# Substitutions in a minibinder against a PH domain-containing protein

The target is a PH domain-containing protein from Thalassiosirales.

Target sequence: MMKKAAAVLLCIAFTTVNGFQVTSGLTRIGGDSRPSLNGPTSFQLFESSPNTETDSDATVSKAQRILDEFHASNLPFRIVVIGNGAILETTSKLGPKSKSSVSPKTGDKLLTFASEDASFEFHVKVDQITKITFVTSERPLPDGESKTMRVSRFLNEKGEPMCSLILADSSDESAQWFDGMNERYGQEVNL

Starting binder sequence: SARELSRRMLEEALEKYSLEDIGEIQDRAEKAFRELGASEEEVNRLTMQFLAEFVEAWLVQHGR

The two are predicted to dock like this:
Amino acid sequence: MMKKAAAVLLCIAFTTVNGFQVTSGLTRIGGDSRPSLNGPTSFQLFESSPNTETDSDATVSKAQRILDEFHASNLPFRIVVIGNGAILETTSKLGPKSKSSVSPKTGDKLLTFASEDASFEFHVKVDQITKITFVTSERPLPDGESKTMRVSRFLNEKGEPMCSLILADSSDESAQWFDGMNERYGQEVNL
Amino acid sequence: SARELSRRMLEEALEKYSLEDIGEIQDRAEKAFRELGASEEEVNRLTMQFLAEFVEAWLVQHGR
Repeated sequence: MMKKAAAVLLCIAFTTVNGFQVTSGLTRIGGDSRPSLNGPTSFQLFESSPNTETDSDATVSKAQRILDEFHASNLPFRIVVIGNGAILETTSKLGPKSKSSVSPKTGDKLLTFASEDASFEFHVKVDQITKITFVTSERPLPDGESKTMRVSRFLNEKGEPMCSLILADSSDESAQWFDGMNERYGQEVNL
Repeated sequence: SARELSRRMLEEALEKYSLEDIGEIQDRAEKAFRELGASEEEVNRLTMQFLAEFVEAWLVQHGR
């Protein structure tokens, strides 16, 4: 029973405010007024998806595309969120629910992942992400063996970590998925 | 350099501390980066990055 872990609700309070503003249908249609406008005219993947509008289209930010891949992987991640004075750690898929929205009051774009029963919710201000890293390293275990750590870090414009997603499953399939992400996007993605 | 300091602190922290000690680890890291001459903005960035690395490594090493 760690008092510092108990302060973890601070991080959830951040997301609750933004999550409360998620009025997906209204916000998508009315809140932004540009239906995947970011360029185009040539939207793609699916612009009317319940949880997103532009997806693999060139108008969808790269940060959102990367997070959508974490969601689509259906893999569990150890999710670490570091606040001032609190650290939240939990293991969960980023999903199965996924929703993109725009706050009608602030215009902030929010990407939300939730479990089916909403016991897990994770809300990310996608437009604050300026760098994503993929890191693979070896960590020593107490028994003299080692374990491969695969982690993705999401950094804001000040270079501060917003969250880390640690690959929780050590299967070859999961490792290949992470390594493929690293290969396609590179070790550092500057946004 | 800040990178070398961060690596040394990480090794020491993983040897001596656990997640229960996160507040003390944070305070020690902030002090160390300030003594290196980092600006307050850089102290915040370096400390947050160090804490993330500590938590990541600790969780992997202890199977949580």

Every structure and outcome here comes from computed predictions, not from measurement.

## E56Y

Problem: What is the predicted verdict on E56Y, in the binder's third helix?

Solution: Detrimental. In the parent sequence, E56 forms a salt bridge with target R153, hydrogen-bonds to target S164 and lies against target V151 and I166. With tyrosine, the binder cannot be placed reliably. A bulky, neutral ring is probably a poor replacement for a carboxylate serving two polar partners. E56 stays.

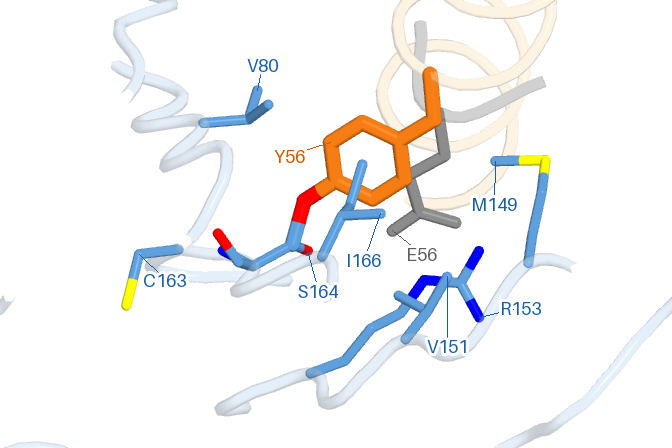
E56Y is shown with the old side chain in gray, the new one in orange and target residues, including V151, R153, S164 and I166, in blue. The close-ups each come from a single predicted structure, whose polar contacts are dashed; only those that persist from model to model count as bonds in the text.

## Q61V

Problem: Predict the effect of Q61V, late in the binder's third helix, on complex formation.

Solution: Complex formation is predicted to be about the same. Binder Q61 hydrogen-bonds to target R139 and rests against it and target P140. Valine's side chain cannot make that bond, but the variant's placement is uncertain, so contacts do not explain the tie. Q61 stays.

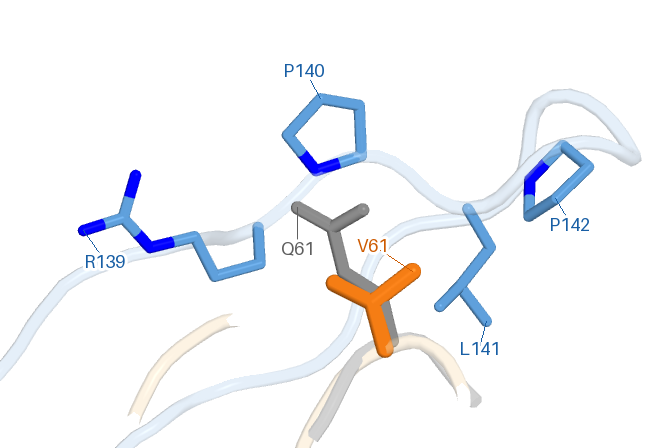
Q61V is shown beside target R139, P140, L141 and P142.

## L51R

Problem: Is L51R, midway along the binder's third helix, expected to enhance binding?

Solution: Yes, it enhances predicted binding. Leucine only grazes target I82, whereas arginine packs against it, plausibly through its long hydrocarbon stem. Binder N44 gains a hydrogen bond to target E160, and binder M48 trades target I82 and P161 for E160. Binder V60 reaches target I166, while binder V55 leaves target V80. L51R joins the parent sequence.

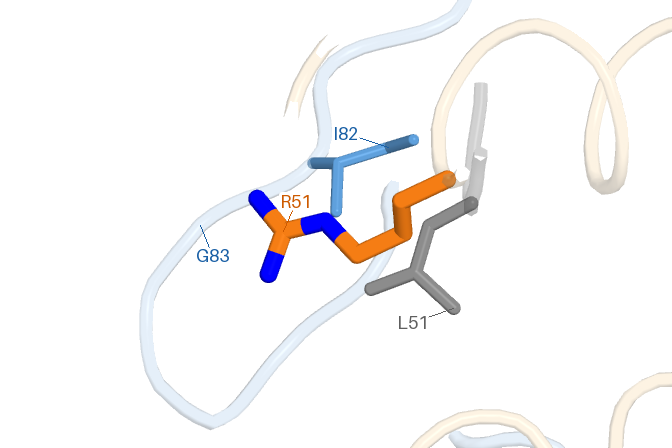
L51R is shown beside target I82 and G83.

## A52M

Problem: Is A52M, in the binder's third helix, a predicted gain or loss for binding?

Solution: A large predicted gain. Alanine reaches only target P161. Methionine keeps that contact and extends to target V80, I82, C163 and S164. Its flexible, nonpolar side chain likely fills space over a largely hydrophobic patch that alanine leaves uncovered. A52M is carried forward.

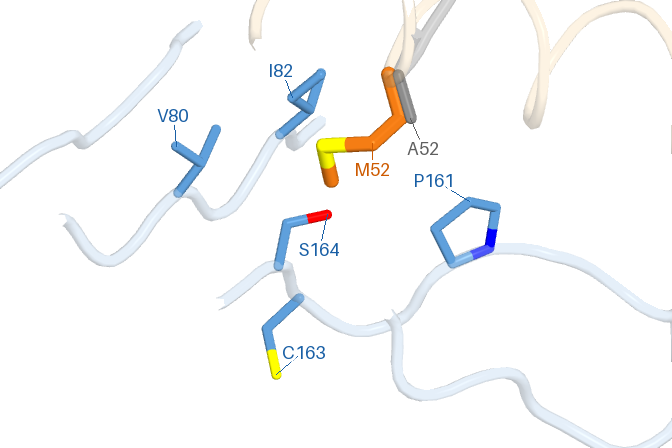
A52M is shown among target V80, I82, P161, C163 and S164.

## L59Y

Problem: What is the computed verdict on L59Y, in the binder's third helix?

Solution: Neutral. Both side chains lie against target R78 and E89. With tyrosine, the binder shifts, losing this position's backbone hydrogen bond to target R78 and the salt bridge from binder E53 to target R153. The contacts leave unclear why these losses cost so little. L59 stays.

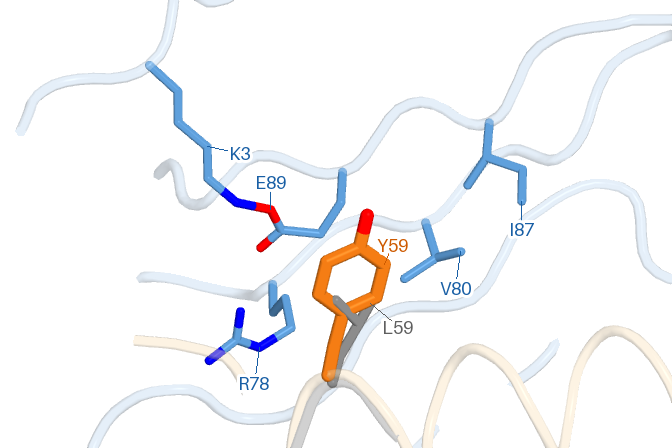
L59Y is shown with target R78, V80, I87 and E89.

## D27I, R45S, R51K and E56H

Problem: Predict how D27I in the binder's second helix, with R45S, R51K and E56H in its third, affects complex formation.

Solution: Complex formation is predicted to be strongly disfavored, and no dependable arrangement emerges. In the parent sequence, D27 has no stable target partner, R45 meets target K158 and G159, and R51 meets target I82. Losing binder E56's salt bridge to target R153 is a plausible cause, given E56Y, but the substitutions cannot be separated. None is kept.

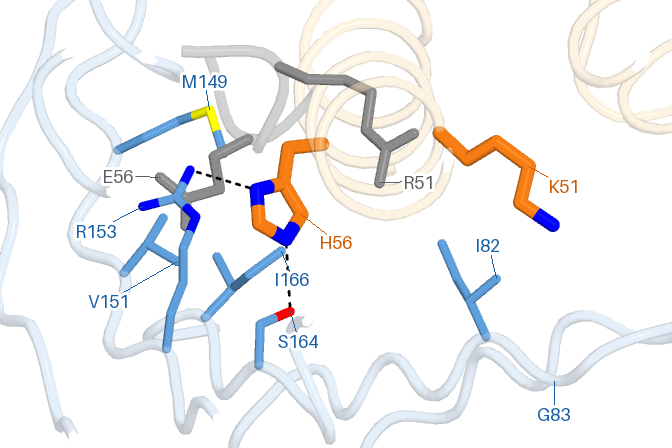
E56H and R51K are shown with target I82, V151, R153 and S164.

## V60A

Problem: Does V60A, late in the binder's third helix, enhance modelled binding?

Solution: No, it reduces modelled binding. Valine touches target R139, K147, M149 and I166, while alanine retains only M149. Binder E53 also switches its salt bridge from target R153 to R139, and binder E56 loses target V151. A methyl group seems too small for this site. V60 stays.

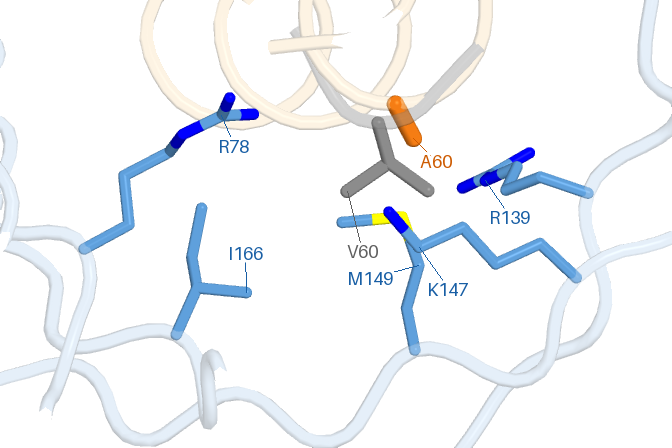
V60A is shown among target R139, K147, M149 and I166.

## L19E

Problem: Would you expect L19E, in a binder loop, to be a gain or a loss for binding?

Solution: A loss, by prediction. Leucine rests against the nonpolar target I87. Glutamate gives up that contact and brings a negative charge near target E89, so repulsion probably adds to the lost packing. L19 stays.

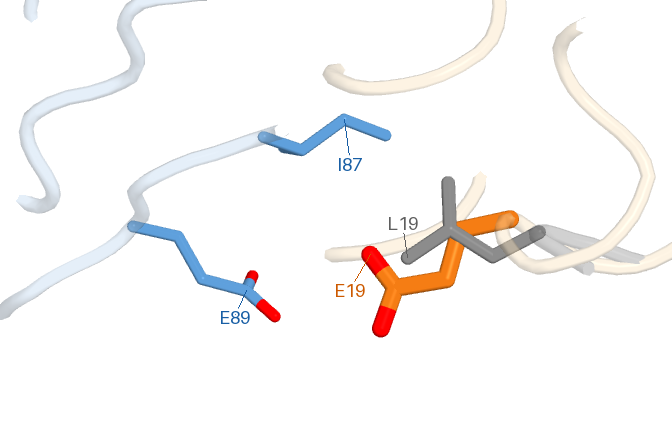
L19E is shown beside target I87 and E89.

## R51L

Problem: What is the predicted verdict on R51L, which restores the binder's original leucine?

Solution: Detrimental. Contact between this position and target I82 becomes marginal, although binder M48 regains it. Binder N44 loses its hydrogen bond to target E160, binder Q49 its contact with target P161, and binder E53 its salt bridge to target R153. Arginine appears to support the wider interface even with binder M52 present. R51 stays.

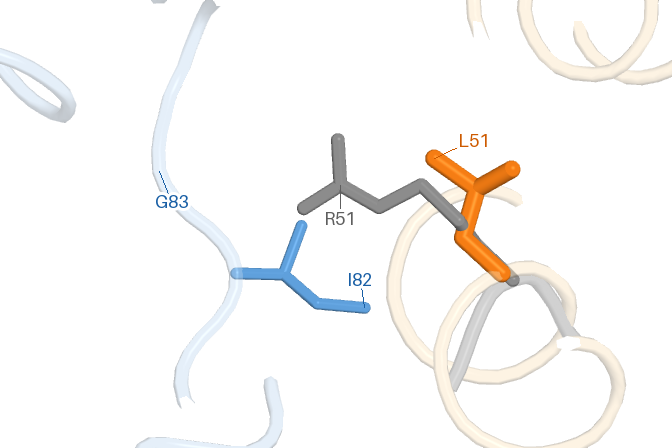
R51L is shown beside target I82 and G83.

## R64N

Problem: Predict the effect of R64N, at the binder's C-terminus, on complex formation.

Solution: It is predicted to leave complex formation essentially unaffected. Arginine and asparagine each merely brush target R78, which suggests that this side chain contributes little. The parent sequence is unchanged.

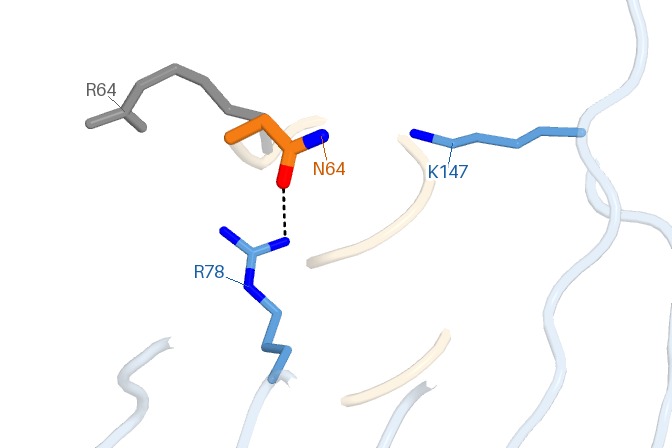
R64N is shown near target R78 and K147.

## L14T, N44H, E53Q and R64N

Problem: Does combining L14T in the binder's first helix, N44H and E53Q in its third, and terminal R64N enhance predicted binding?

Solution: Yes, predicted binding improves. Binder H44 preserves the hydrogen bond to target E160 and adds packing against it. Binder positions 14 and 64 still only skim target R139 and R78, respectively. Binder Q53 gives up the salt bridge to target R153, while binder R45 and L59 lose packing against target K158 and R78, respectively. The histidine ring may supply the benefit, but no variant isolates it. All four substitutions enter the parent sequence.

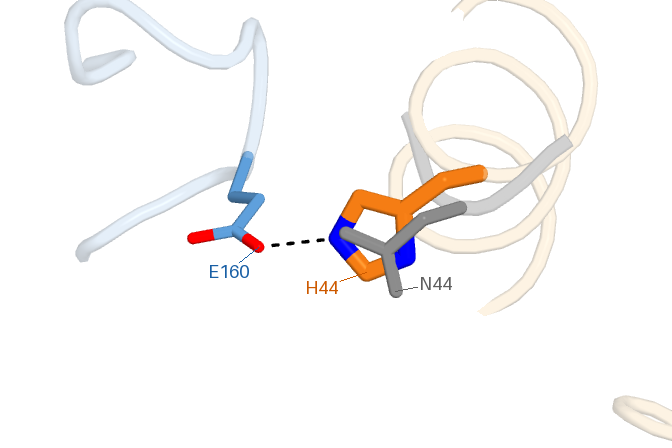
N44H is shown beside target E160.

## L19I, H44R, R51H and N64Q

Problem: Are L19I and N64Q in the binder's loops, with H44R and R51H in its third helix, a predicted gain or loss?

Solution: A large predicted loss. Binder R44 forms a salt bridge with target E160 but also approaches the like-charged target K158. Binder H51 still meets target I82, and binder positions 19 and 64 make little or no contact before or after. Binder I22 loses target I87, binder M48 replaces Q49 against target P161, and binder T14 gains a hydrogen bond to target R139. Repulsion may contribute, though no single substitution can be blamed. None is kept.

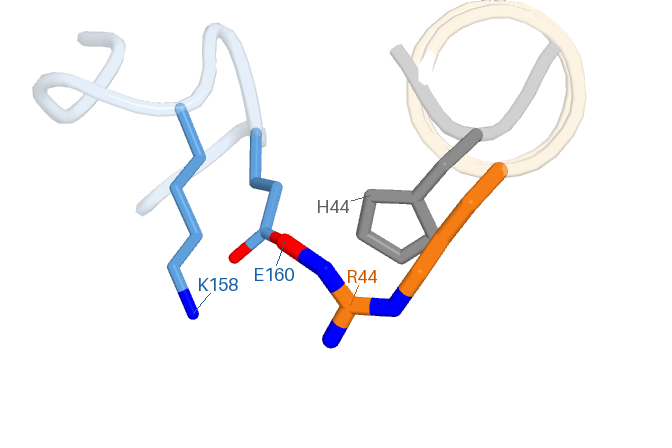
H44R is shown with target K158 and E160.

## T14E, Q53E, A57P and Q61E

Problem: What is the computed verdict on T14E in the binder's first helix, with Q53E, A57P and Q61E in its third?

Solution: Strongly detrimental, with no trustworthy placement of the binder. In the parent sequence, T14 and Q53 hardly reach the target, A57 lies against target R139, and Q61 hydrogen-bonds to target R139 and the backbone of target P140. Proline lacks the backbone hydrogen that a helix needs and may distort this stretch, but its effect cannot be separated from the added negative charges. None is kept.

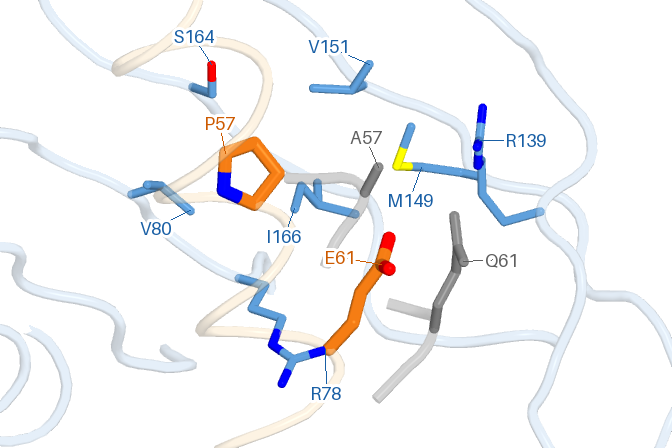
Q61E and A57P are shown with the variant laid onto the parent sequence's pose, near target R139, M149, V151 and I166.

## V55F

Problem: Predict the effect of V55F, in the binder's third helix, on complex formation.

Solution: Complex formation is predicted to be disfavored. Valine sits against target I82 and I87. Phenylalanine keeps target I87 and reaches V80 and E89 but leaves I82, and binder I22 loses target I87. Binder E11 and T14 gain a salt bridge and a hydrogen bond, respectively, to target R139, and binder L59 regains packing against target R78. Despite these additions, the ring may disturb a closer nonpolar fit. V55 stays.

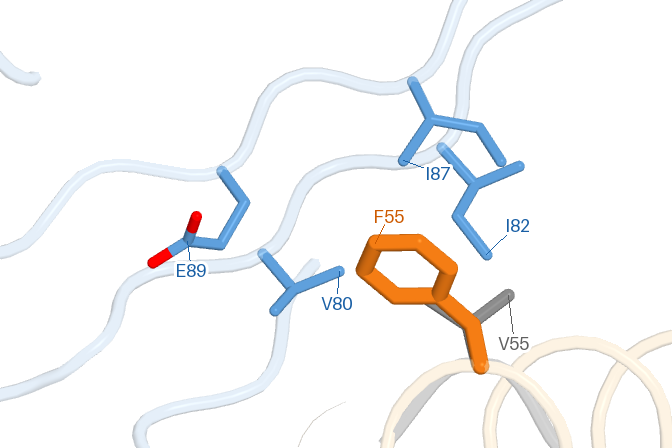
V55F is shown among target V80, I82, I87 and E89.

## L10Y, E20L, D21E and L59F

Problem: Does combining L10Y in the binder's first helix, E20L and D21E in the following loop, and L59F in its third helix enhance predicted binding?

Solution: No, predicted binding falls sharply. Binder L10 grazes target R139, whereas Y10 meets target I12. Binder positions 20 and 21 still lack lasting contacts. Binder F59 keeps the backbone hydrogen bond to target R78 and contact with target E89, and adds target I87. However, the binder shifts: its V60 loses packing against target R139, and its Q61 against target R139 and P140. That shift may explain the loss, but its cause is not isolated. None is kept.

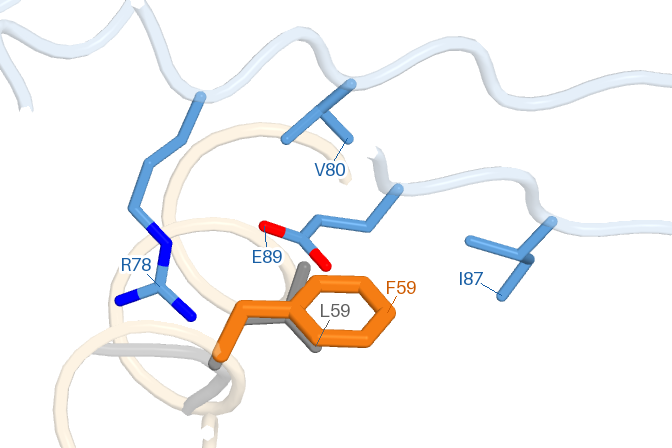
L59F is shown with the old binder laid onto the new pose, near target R78, V80, I87 and E89.

## The resulting design

The best design carries L14T, N44H, L51R, A52M, E53Q and R64N. It is predicted to be far better than the starting binder, and its interface is modelled with confidence.

Final binder sequence: SARELSRRMLEEATEKYSLEDIGEIQDRAEKAFRELGASEEEVHRLTMQFRMQFVEAWLVQHGN

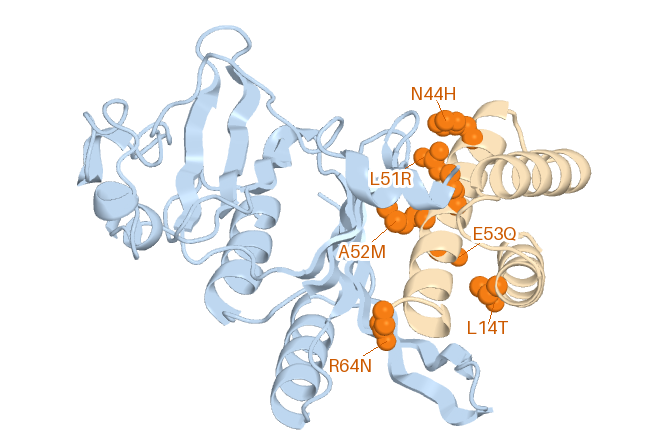
The whole final complex is shown with the target in pale blue, the binder in pale orange and side chains that differ from the start as orange spheres.

## What this target wants from a binder

The predictions favor an interface carried by the binder's third helix. The clearest gain comes from a long, flexible, nonpolar side chain at binder position 52, covering target V80, I82 and P161. Arginine is preferred to leucine at binder position 51, beside target I82, and glutamate at position 56 suits target R153 and S164. Valine fares better than phenylalanine at binder position 55 and better than alanine at 60.

At the edges, the favored design pairs binder H44 with target E160 and binder Q61 with target R139, although neither is shown to be essential. Binder positions 59, 61 and 64 each tolerate the one substitution tried alone there.

The predictions argue against replacing binder E56 with a ring or placing an acidic side chain near target E89. More tentatively, since the evidence comes from combined substitutions, they disfavor arginine at binder position 44, near target K158, and proline within the third helix.